# A minibinder against a glycosylhydrolase

The target was a glycosylhydrolase, an enzyme of the class that cleaves glycosidic bonds. Its binding site was a largely helical surface with adjoining strands and loops, where nonpolar side chains lay among charged ones.

Target sequence: MSFYSEHVRSDLTQREAGYVNHPSDRGGPTKYGITEKVARKHGYTGDMRDFPLDLADQILEHEYVEEPGFDLVAVLSVKVAKELVDTGVNCGTNTAAMFFQRVLNVMNGKGAFWPELKVDGQIGRASIAAFRAYLDRRGAQGGELVMLRALNSLQGARYVSIAENIPDNEDFVFGWFANRVVI

Starting binder sequence: GYRVTFRYTLEDGWVIVGTADSDDPRDTERHKRIFKRFLRRLLKAFEDFLRALKRIFDENEELDEEAVDRAYQEMYRQLKEAHREYQEARRQ

Modelled complex:
């Protein structure tokens, strides 16, 4: 069983969401939560009423797991990968990947234990090697727990930032954002 | 109007429970200020924890699990206090 099918699918795939085409919906025809635009991007040419559930699964796995590299993280820790997918769904996959890189940088002993990562949201060989070094040095279970707590805290801070950007109080929100997030 | 609603639990952390138009058009500027103070208190708690993690890891070659747990519990205490103060302020 894949990481997606065992740990992610039930959270992401809207298998009971039927076909909708609401006139005011900018996304147009939609089934299983997948818009026609996204379906066409992934090569589906048929009628959206007939959009297959297994293609919806493939699209979601690609966009929220494979493209951001969270399946690579799952090889080392399923729990950390699940946390990253959750943040990716709620805050954006690039944001989640950058949180992962930031936590590894904070914990690298000023570069003594593994090299500083570029915080670019691209989880590849360098990010995975750092995470492996992190788990080796800090312990598989203890290190995993600390990583989860740090990622969850960054996610919480991100939700606060999202809430602060409610449009009806723009000047106040931008001042707060500028002082707390722009570094 | 717009609303972002989220919930905090020890097990799940922060979860967005939904976004919906408010059906109360009489929300006041006072309540908006109280809510933003609450959000700032939450942000400070998260930032303090991350700074504590950096200190703990910079000062120790091995994982000090008890120090991390103490910092996490302090963050949780700050979150609960912020929530209680928010609820009190809303009632006034």
């Amino acid at each position: 069983m894949s990481f997606y099918s065992e740990h992610v699918r039930s959270d992401l795939t809207q298998r009971e969401a039927g076909y909708v085409n609401h006139p005011s919906d900018r996304g147009g025809p939609t089934k299983y939560g997948i818009t026609e635009k996204v379906a066409r991007k992934h090569g589906y040419t048929g009628d959206m009423r007939d959009f297959p559930l297994d293609l919806a699964d493939q699209i979601l796995e690609h966009e929220y797991v494979e493209e951001p590299g969270f399946d690579l993280v799952a090889v080392l820790s399923v729990k950390v990968a699940k946390e990253l997918v959750d943040t990716g769904v709620n805050c954006g996959t690039n944001t989640a990947a950058m949180f992962f890189q930031r936590v590894l940088n904070v914990m690298n002993g000023k570069g003594a234990f593994w090299p500083e990562l570029k915080v670019d949201g691209q989880i590849g060989r360098a990010s995975i090697a750092a995470f492996r070094a992190y788990l080796d040095r800090r312990g598989a279970q203890g290190g995993e727990l600390v990583m989860l707590r740090a990622l969850n805290s960054l996610q919480g801070a991100r939700y606060v930032s999202i809430a602060e950007n409610i449009p009806d109080n723009e000047d106040f929100v931008f001042g707060w954002f500028a002082n707390r997030v722009v570094i | 109007g717009y609303r972002v609603t989220f919930r905090y639990t020890l097990e799940d952390g922060w979860v967005i429970v939904g976004t919906a138009d408010s059906d109360d058009p009489r929300d006041t500027e006072r309540h908006k200020r109280i809510f933003k103070r609450f959000l700032r208190r939450l942000l400070k708690a998260f930032e303090d924890f991350l700074r504590a993690l950096k200190r703990i890891f910079d000062e120790n070659e091995e994982l000090d699990e008890e120090a991390v747990d103490r910092a996490y519990q302090e963050m949780y205490r700050q979150l609960k206090e912020a929530h209680r103060e928010y609820q009190e302020a809303r009632r006034q």

All structures and effects on binding were computed, not measured. Each mutant was made from the best design so far, called the reference, and compared with it. The binder had 92 residues, and every residue numbered above 100 belonged to the target.

## 1. Phe57Tyr

The change modeled here was Phe57Tyr, and it appeared to impair binding. In the binder's first helix, Phe57 had rested against the target's Met107, Arg138 and Val146. The added hydroxyl may have lacked room, but the mutant could not be placed reliably, so the cause remained uncertain.

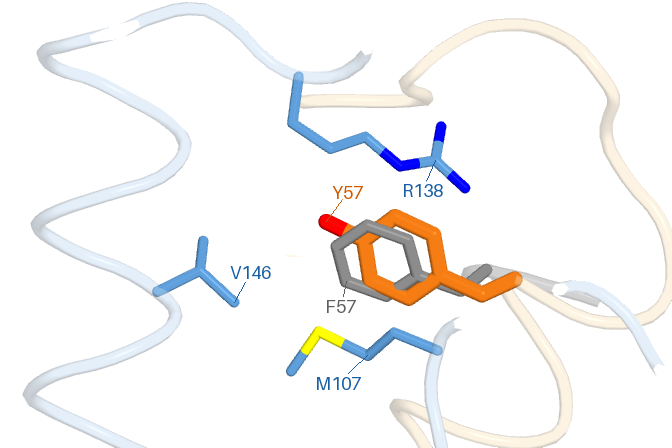
Phe57Tyr, with the old side chain in gray, the new in orange, and target Met107, Arg138 and Val146 in blue. Each close-up shows one of several predicted models, with close polar atoms joined by dashes; a bond that most other predictions lack is treated as absent in the text.

## 2. Glu47Asp + Tyr72Lys

The binder carrying Glu47Asp + Tyr72Lys fell far below the reference in predicted binding. Glu47, in the first helix, had made no lasting contact, while Tyr72, in the second, had lain against the target's Arg149. Lysine might have repelled that arginine, but no dependable pose emerged and neither change was tested alone.

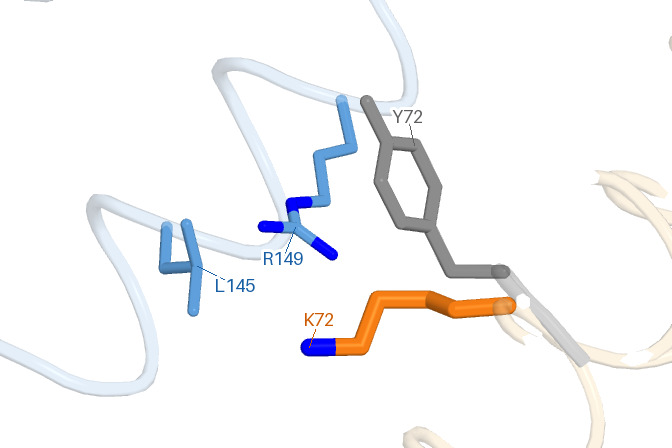
Tyr72Lys with target Leu145 and Arg149.

## 3. Leu43Lys

Applied to the reference, Leu43Lys was predicted to favor binding. This first-helix leucine had touched the target's Ala157 and Val160. In a shifted pose, lysine kept the Val160 contact and formed a salt bridge with Glu164, suggesting that a hydrocarbon stem with a charged tip suited this border between nonpolar and acidic surfaces. The mutant became the reference.

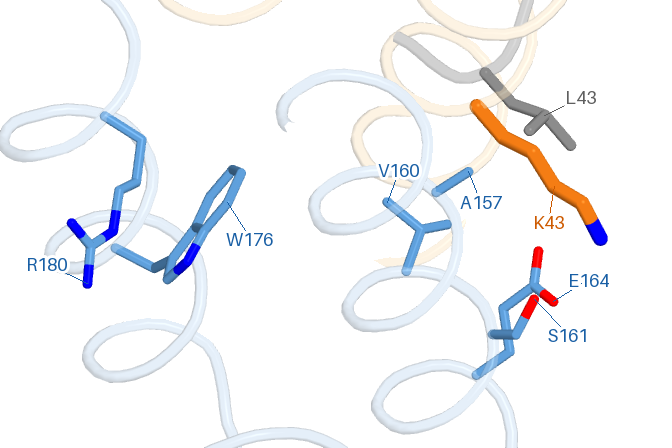
Leu43Lys with target Ala157, Val160, Ser161 and Glu164.

## 4. Val4Glu

Predicted binding with Val4Glu held. Although the pose moved, neither residue at this first-strand position engaged the target steadily, which probably explained why a charge was tolerated. Valine was retained.

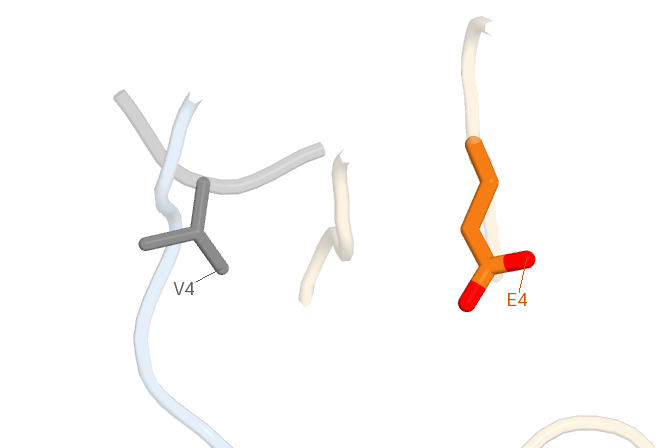
Val4Glu, with the old binder laid onto the new pose and no target residue near enough to draw.

## 5. Leu10Ala

When modeled, Leu10Ala appeared to leave binding about the same. Neither leucine nor alanine made a persistent target contact from this part of the first strand, so trimming the side chain presumably cost the interface little. The reference stood.

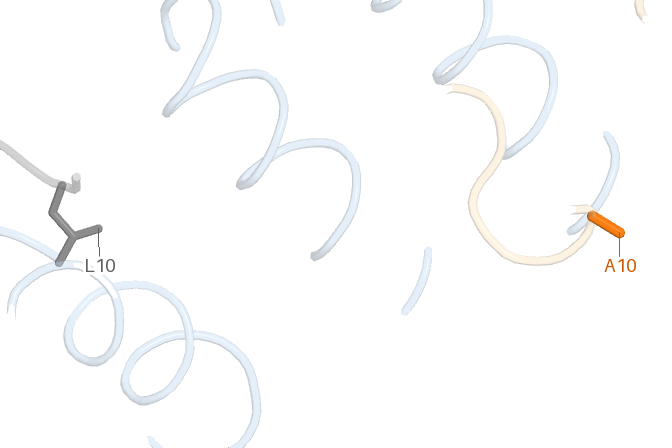
Leu10Ala, with the old binder overlaid on the new pose and no target residue within drawing range.

## 6. Leu50Ile

The Leu50Ile mutant outperformed the reference in computed binding and replaced it. Both isomers reached from the first helix to the target's Ala150 and Leu154, so the contacts did not explain the gain. Isoleucine branches closer to the backbone and may have fitted more snugly as the pose adjusted.

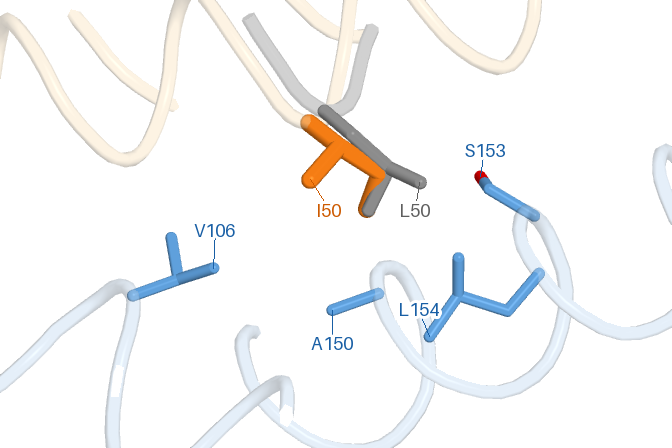
Leu50Ile with target Val106, Ala150, Ser153 and Leu154.

## 7. Val4Phe + Thr5Leu

Introduced together, Val4Phe + Thr5Leu were predicted to be neutral for binding. Val4 by now touched the target's Phe174, and phenylalanine reached Val173 as well. Its strand neighbor Leu5 met Phe174 and Ile183, where threonine had lacked a steady partner. The extra nonpolar contact brought no evident benefit, and neither change was kept.

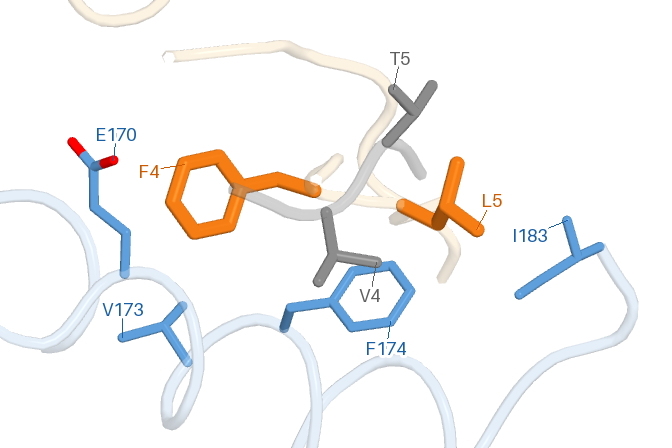
Val4Phe + Thr5Leu with target Val173, Phe174 and Ile183, the old binder laid onto the new pose.

## 8. Tyr72Ile

Computed binding with Tyr72Ile worsened. Isoleucine only grazed the target's Arg149, on which tyrosine had rested, and the binder's Asp69 lost its salt bridge to the same residue. The broad ring may have held the arginine in position for that pairing. Tyrosine stayed.

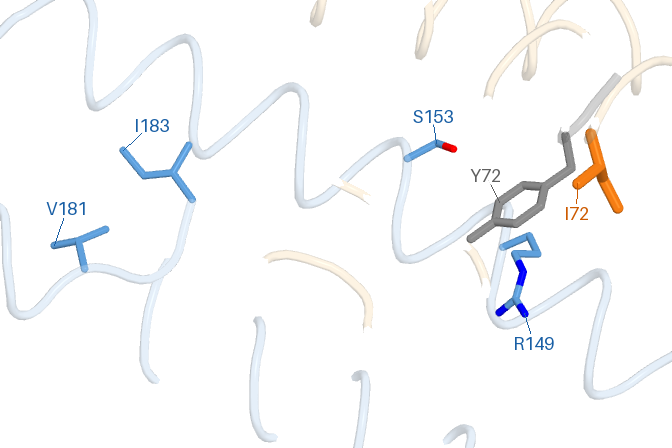
Tyr72Ile with target Arg149, Ser153, Val181 and Ile183.

## 9. Glu61Tyr

In this case Glu61Tyr was modeled, and binding seemed essentially unaffected. From a binder loop, Glu61 had made backbone hydrogen bonds to the target's Arg137 and Arg138. Tyrosine kept the Arg137 bond, lost the other and leaned on Phe113, perhaps an even trade. The change was not adopted.

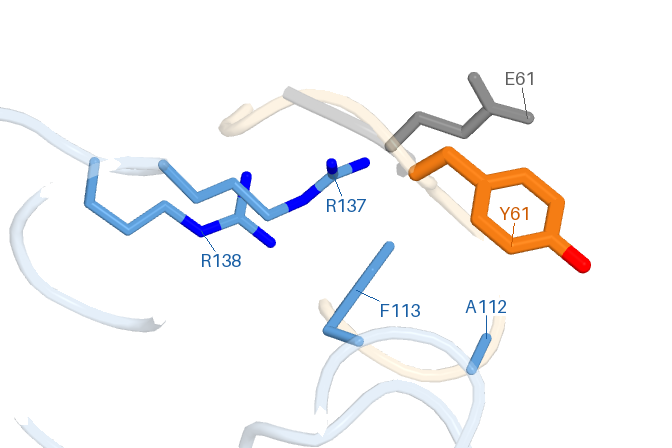
Glu61Tyr with target Phe113, Arg137 and Arg138.

## 10. Lys43Leu + Ile50Phe

The binder bearing Lys43Leu + Ile50Phe greatly underperformed the reference in predicted binding. Leu43 regained the target's Ala157 but gave up lysine's hydrogen bond to Ser161 and salt bridge with Glu164. Phe50 kept Leu154 but left Ala150 for Val103 and Val106. Undoing a favorable change probably hurt, and the bulky ring may have added to the cost. Lys43 and Ile50 remained.

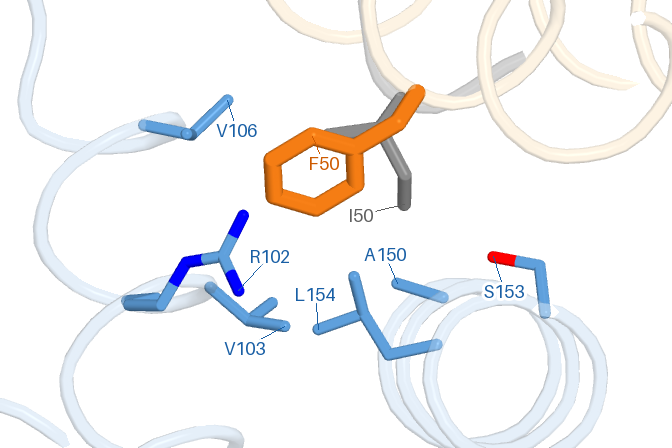
Ile50Phe with target Val103, Val106, Ala150 and Leu154.

## 11. Arg3Ile + Phe46Glu

Applied to the reference, Arg3Ile + Phe46Glu disfavored modeled binding. In the first strand, Arg3 had only brushed the target's Asp171, whereas isoleucine met Asn179 and Arg180. In the first helix, Phe46 had covered Ser153, Gly156 and Ala157, small target residues that left room for a ring. Glutamate stayed there and hydrogen-bonded to the Ala157 backbone, but burying its charge may have cost more than the bond repaid. The effects could not be separated, and both changes were dropped.

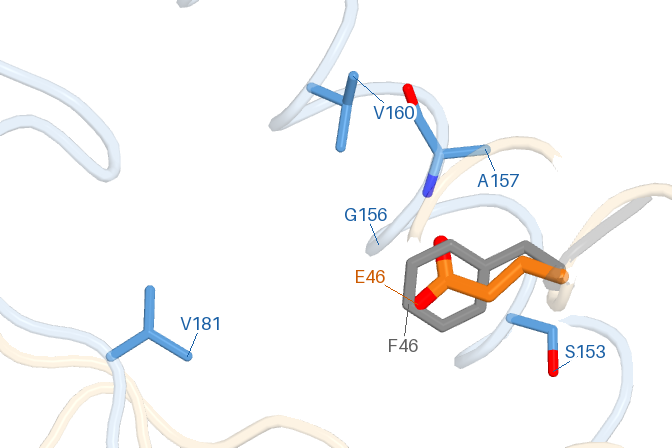
Phe46Glu with target Ser153, Gly156 and Ala157.

## 12. Lys36Arg + Glu47Leu

Predicted binding with Lys36Arg + Glu47Leu improved, and this mutant became the reference. Both positions lay in the first helix. Residue 36 had no steady partner before or after, while Leu47 gained a contact with the target's Ala157 that glutamate had lacked. A wider nonpolar face was a plausible cause, though neither change was isolated.

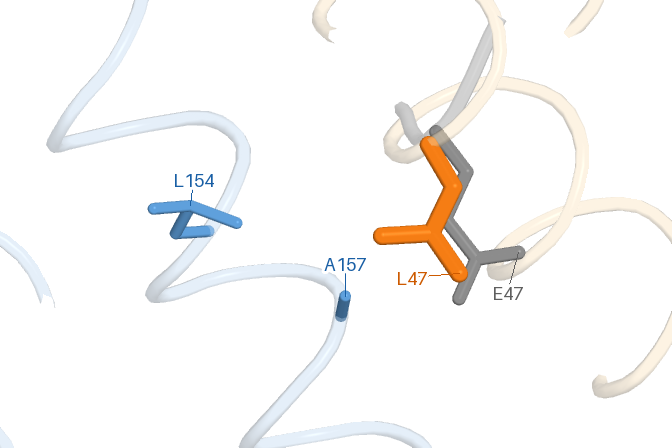
Glu47Leu with target Leu154 and Ala157.

## 13. Ile16Val + Leu63Tyr

Modeled as a pair, Ile16Val + Leu63Tyr appeared to make little difference to binding. In the second strand, residue 16 exchanged a glancing touch on the target's Phe177 for contact with Ala178. Loop residue 63 kept Arg138 but lost Gly142. Gains and losses may have balanced as the pose moved, and the reference was unchanged.

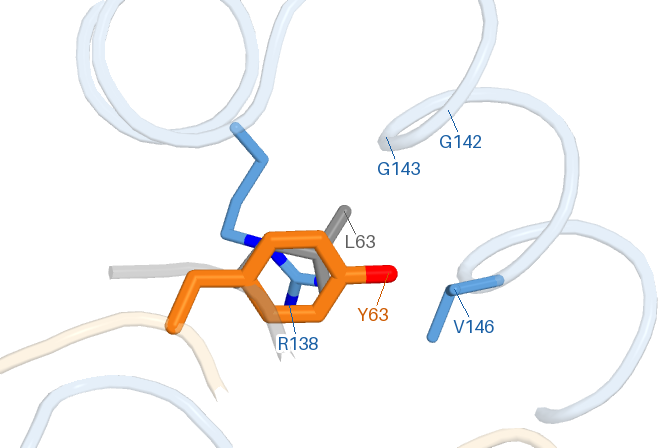
Leu63Tyr with target Arg138, Gly142 and Val146.

## 14. Leu39His + Tyr72Leu

The Leu39His + Tyr72Leu mutant trailed far behind the reference in computed binding. Leu39, in the first helix, had spanned the target's Val160, Ala163 and Glu164, but histidine reached only Val160. Leu72 still touched Arg149, yet the salt bridges from binder Asp69 to Arg149 and binder Lys43 to Glu164 disappeared. The former loss echoed Tyr72Ile, although either change could have contributed. Both were discarded.

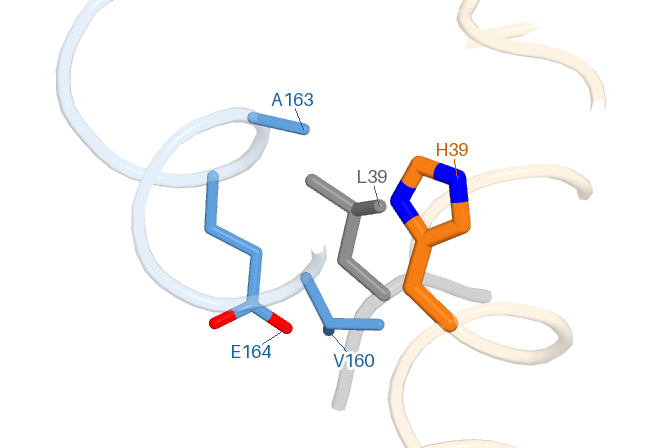
Leu39His with target Val160, Ala163 and Glu164.

## 15. Phe46Ser + Lys54Glu

Placed in the reference's first helix, Phe46Ser + Lys54Glu strongly disfavored predicted binding. Serine retained only the target's Ser153, losing Gly156 and Ala157, while Glu54 settled against Val106, which lysine had merely skimmed. Loss of the ring was a likely cause, consistent with the mutant containing Phe46Glu, but the charge reversal could also have mattered. Neither change was kept.

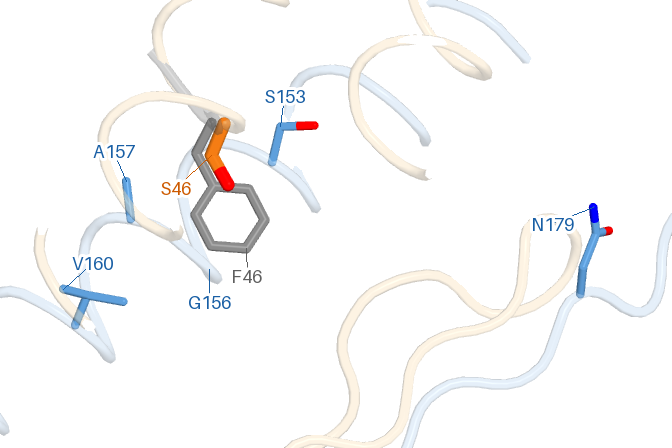
Phe46Ser with target Ser153, Gly156 and Ala157.

## 16. Phe57Asn

Modeled binding with Phe57Asn held. Asparagine lost the ring's contact with the target's Val146 but still touched Met107, and it hydrogen-bonded to that residue's backbone and to Arg138. These bonds may have offset the lost packing, with the small amide fitting where the longer tyrosine apparently had not. Phe57 remained in the reference.

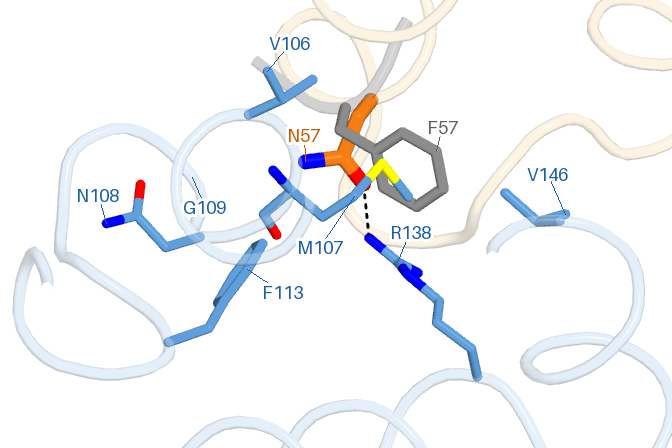
Phe57Asn with target Met107, Arg138 and Val146.

## 17. Trp14Asp + Tyr76Glu

The pair modeled here was Trp14Asp + Tyr76Glu, and it appeared to enhance binding. Second-strand residue 14 had no steady target contact in either design. In the second helix, Tyr76 had touched the target's Val181 and bonded to its backbone, whereas glutamate formed a salt bridge with Arg180. As the pose shifted, binder Glu11 paired with Arg149 and binder Phe6 met Tyr159 and Val160. Better charge matching may have helped, though neither change could be credited alone. Both were carried forward.

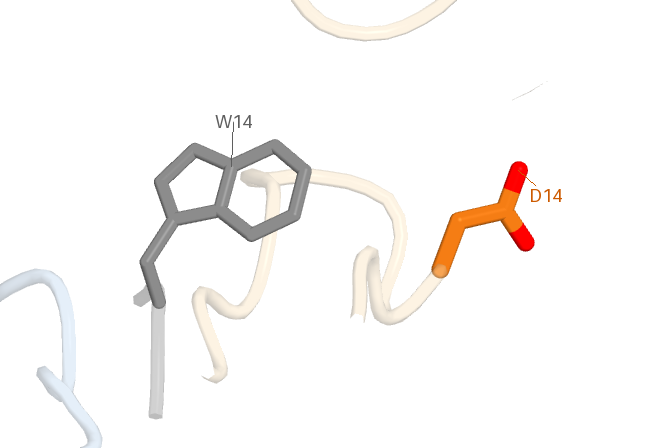
Trp14Asp, with the old binder superimposed on the new pose and no target residue close enough to show.

## What the predictions favored

The best design combined Trp14Asp + Lys36Arg + Leu43Lys + Glu47Leu + Leu50Ile + Tyr76Glu. Its predicted binding was far better than that of the starting design, and its interface was modeled with confidence.

Final binder sequence: GYRVTFRYTLEDGDVIVGTADSDDPRDTERHKRIFRRFLRRLKKAFLDFIRALKRIFDENEELDEEAVDRAYQEMERQLKEAHREYQEARRQ

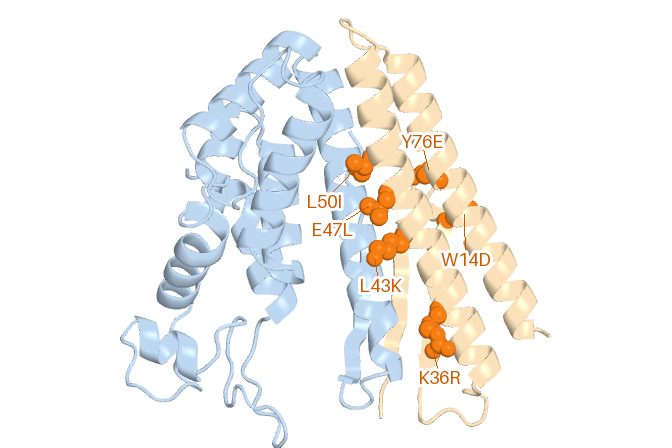
The final complex, with the target pale blue, the binder pale orange and side chains that differ from the start as orange spheres.

The predictions favored a largely nonpolar first-helix face along the target from Ala150 to Ala163: leucine at binder positions 39 and 47, phenylalanine at 46 over the small residues around Gly156, and isoleucine at 50. Lysine suited position 43, where it lay on Val160 and reached polar partners, although the final model retained its Ser161 hydrogen bond without the Glu164 salt bridge. Around the target's Arg149 and Arg180, the preferred arrangement was the binder's Tyr72 ring together with acidic side chains at 11, 69 and 76. Position 57 accepted either phenylalanine or asparagine, while the changes tried at 4, 5, 10, 16, 61 and 63 mattered little.

The predictions argued against tyrosine at 57 and against giving up the ring at 72. On the less direct evidence of paired changes, they also discouraged polar residues at 39 or 46 and a bulky aromatic at 50.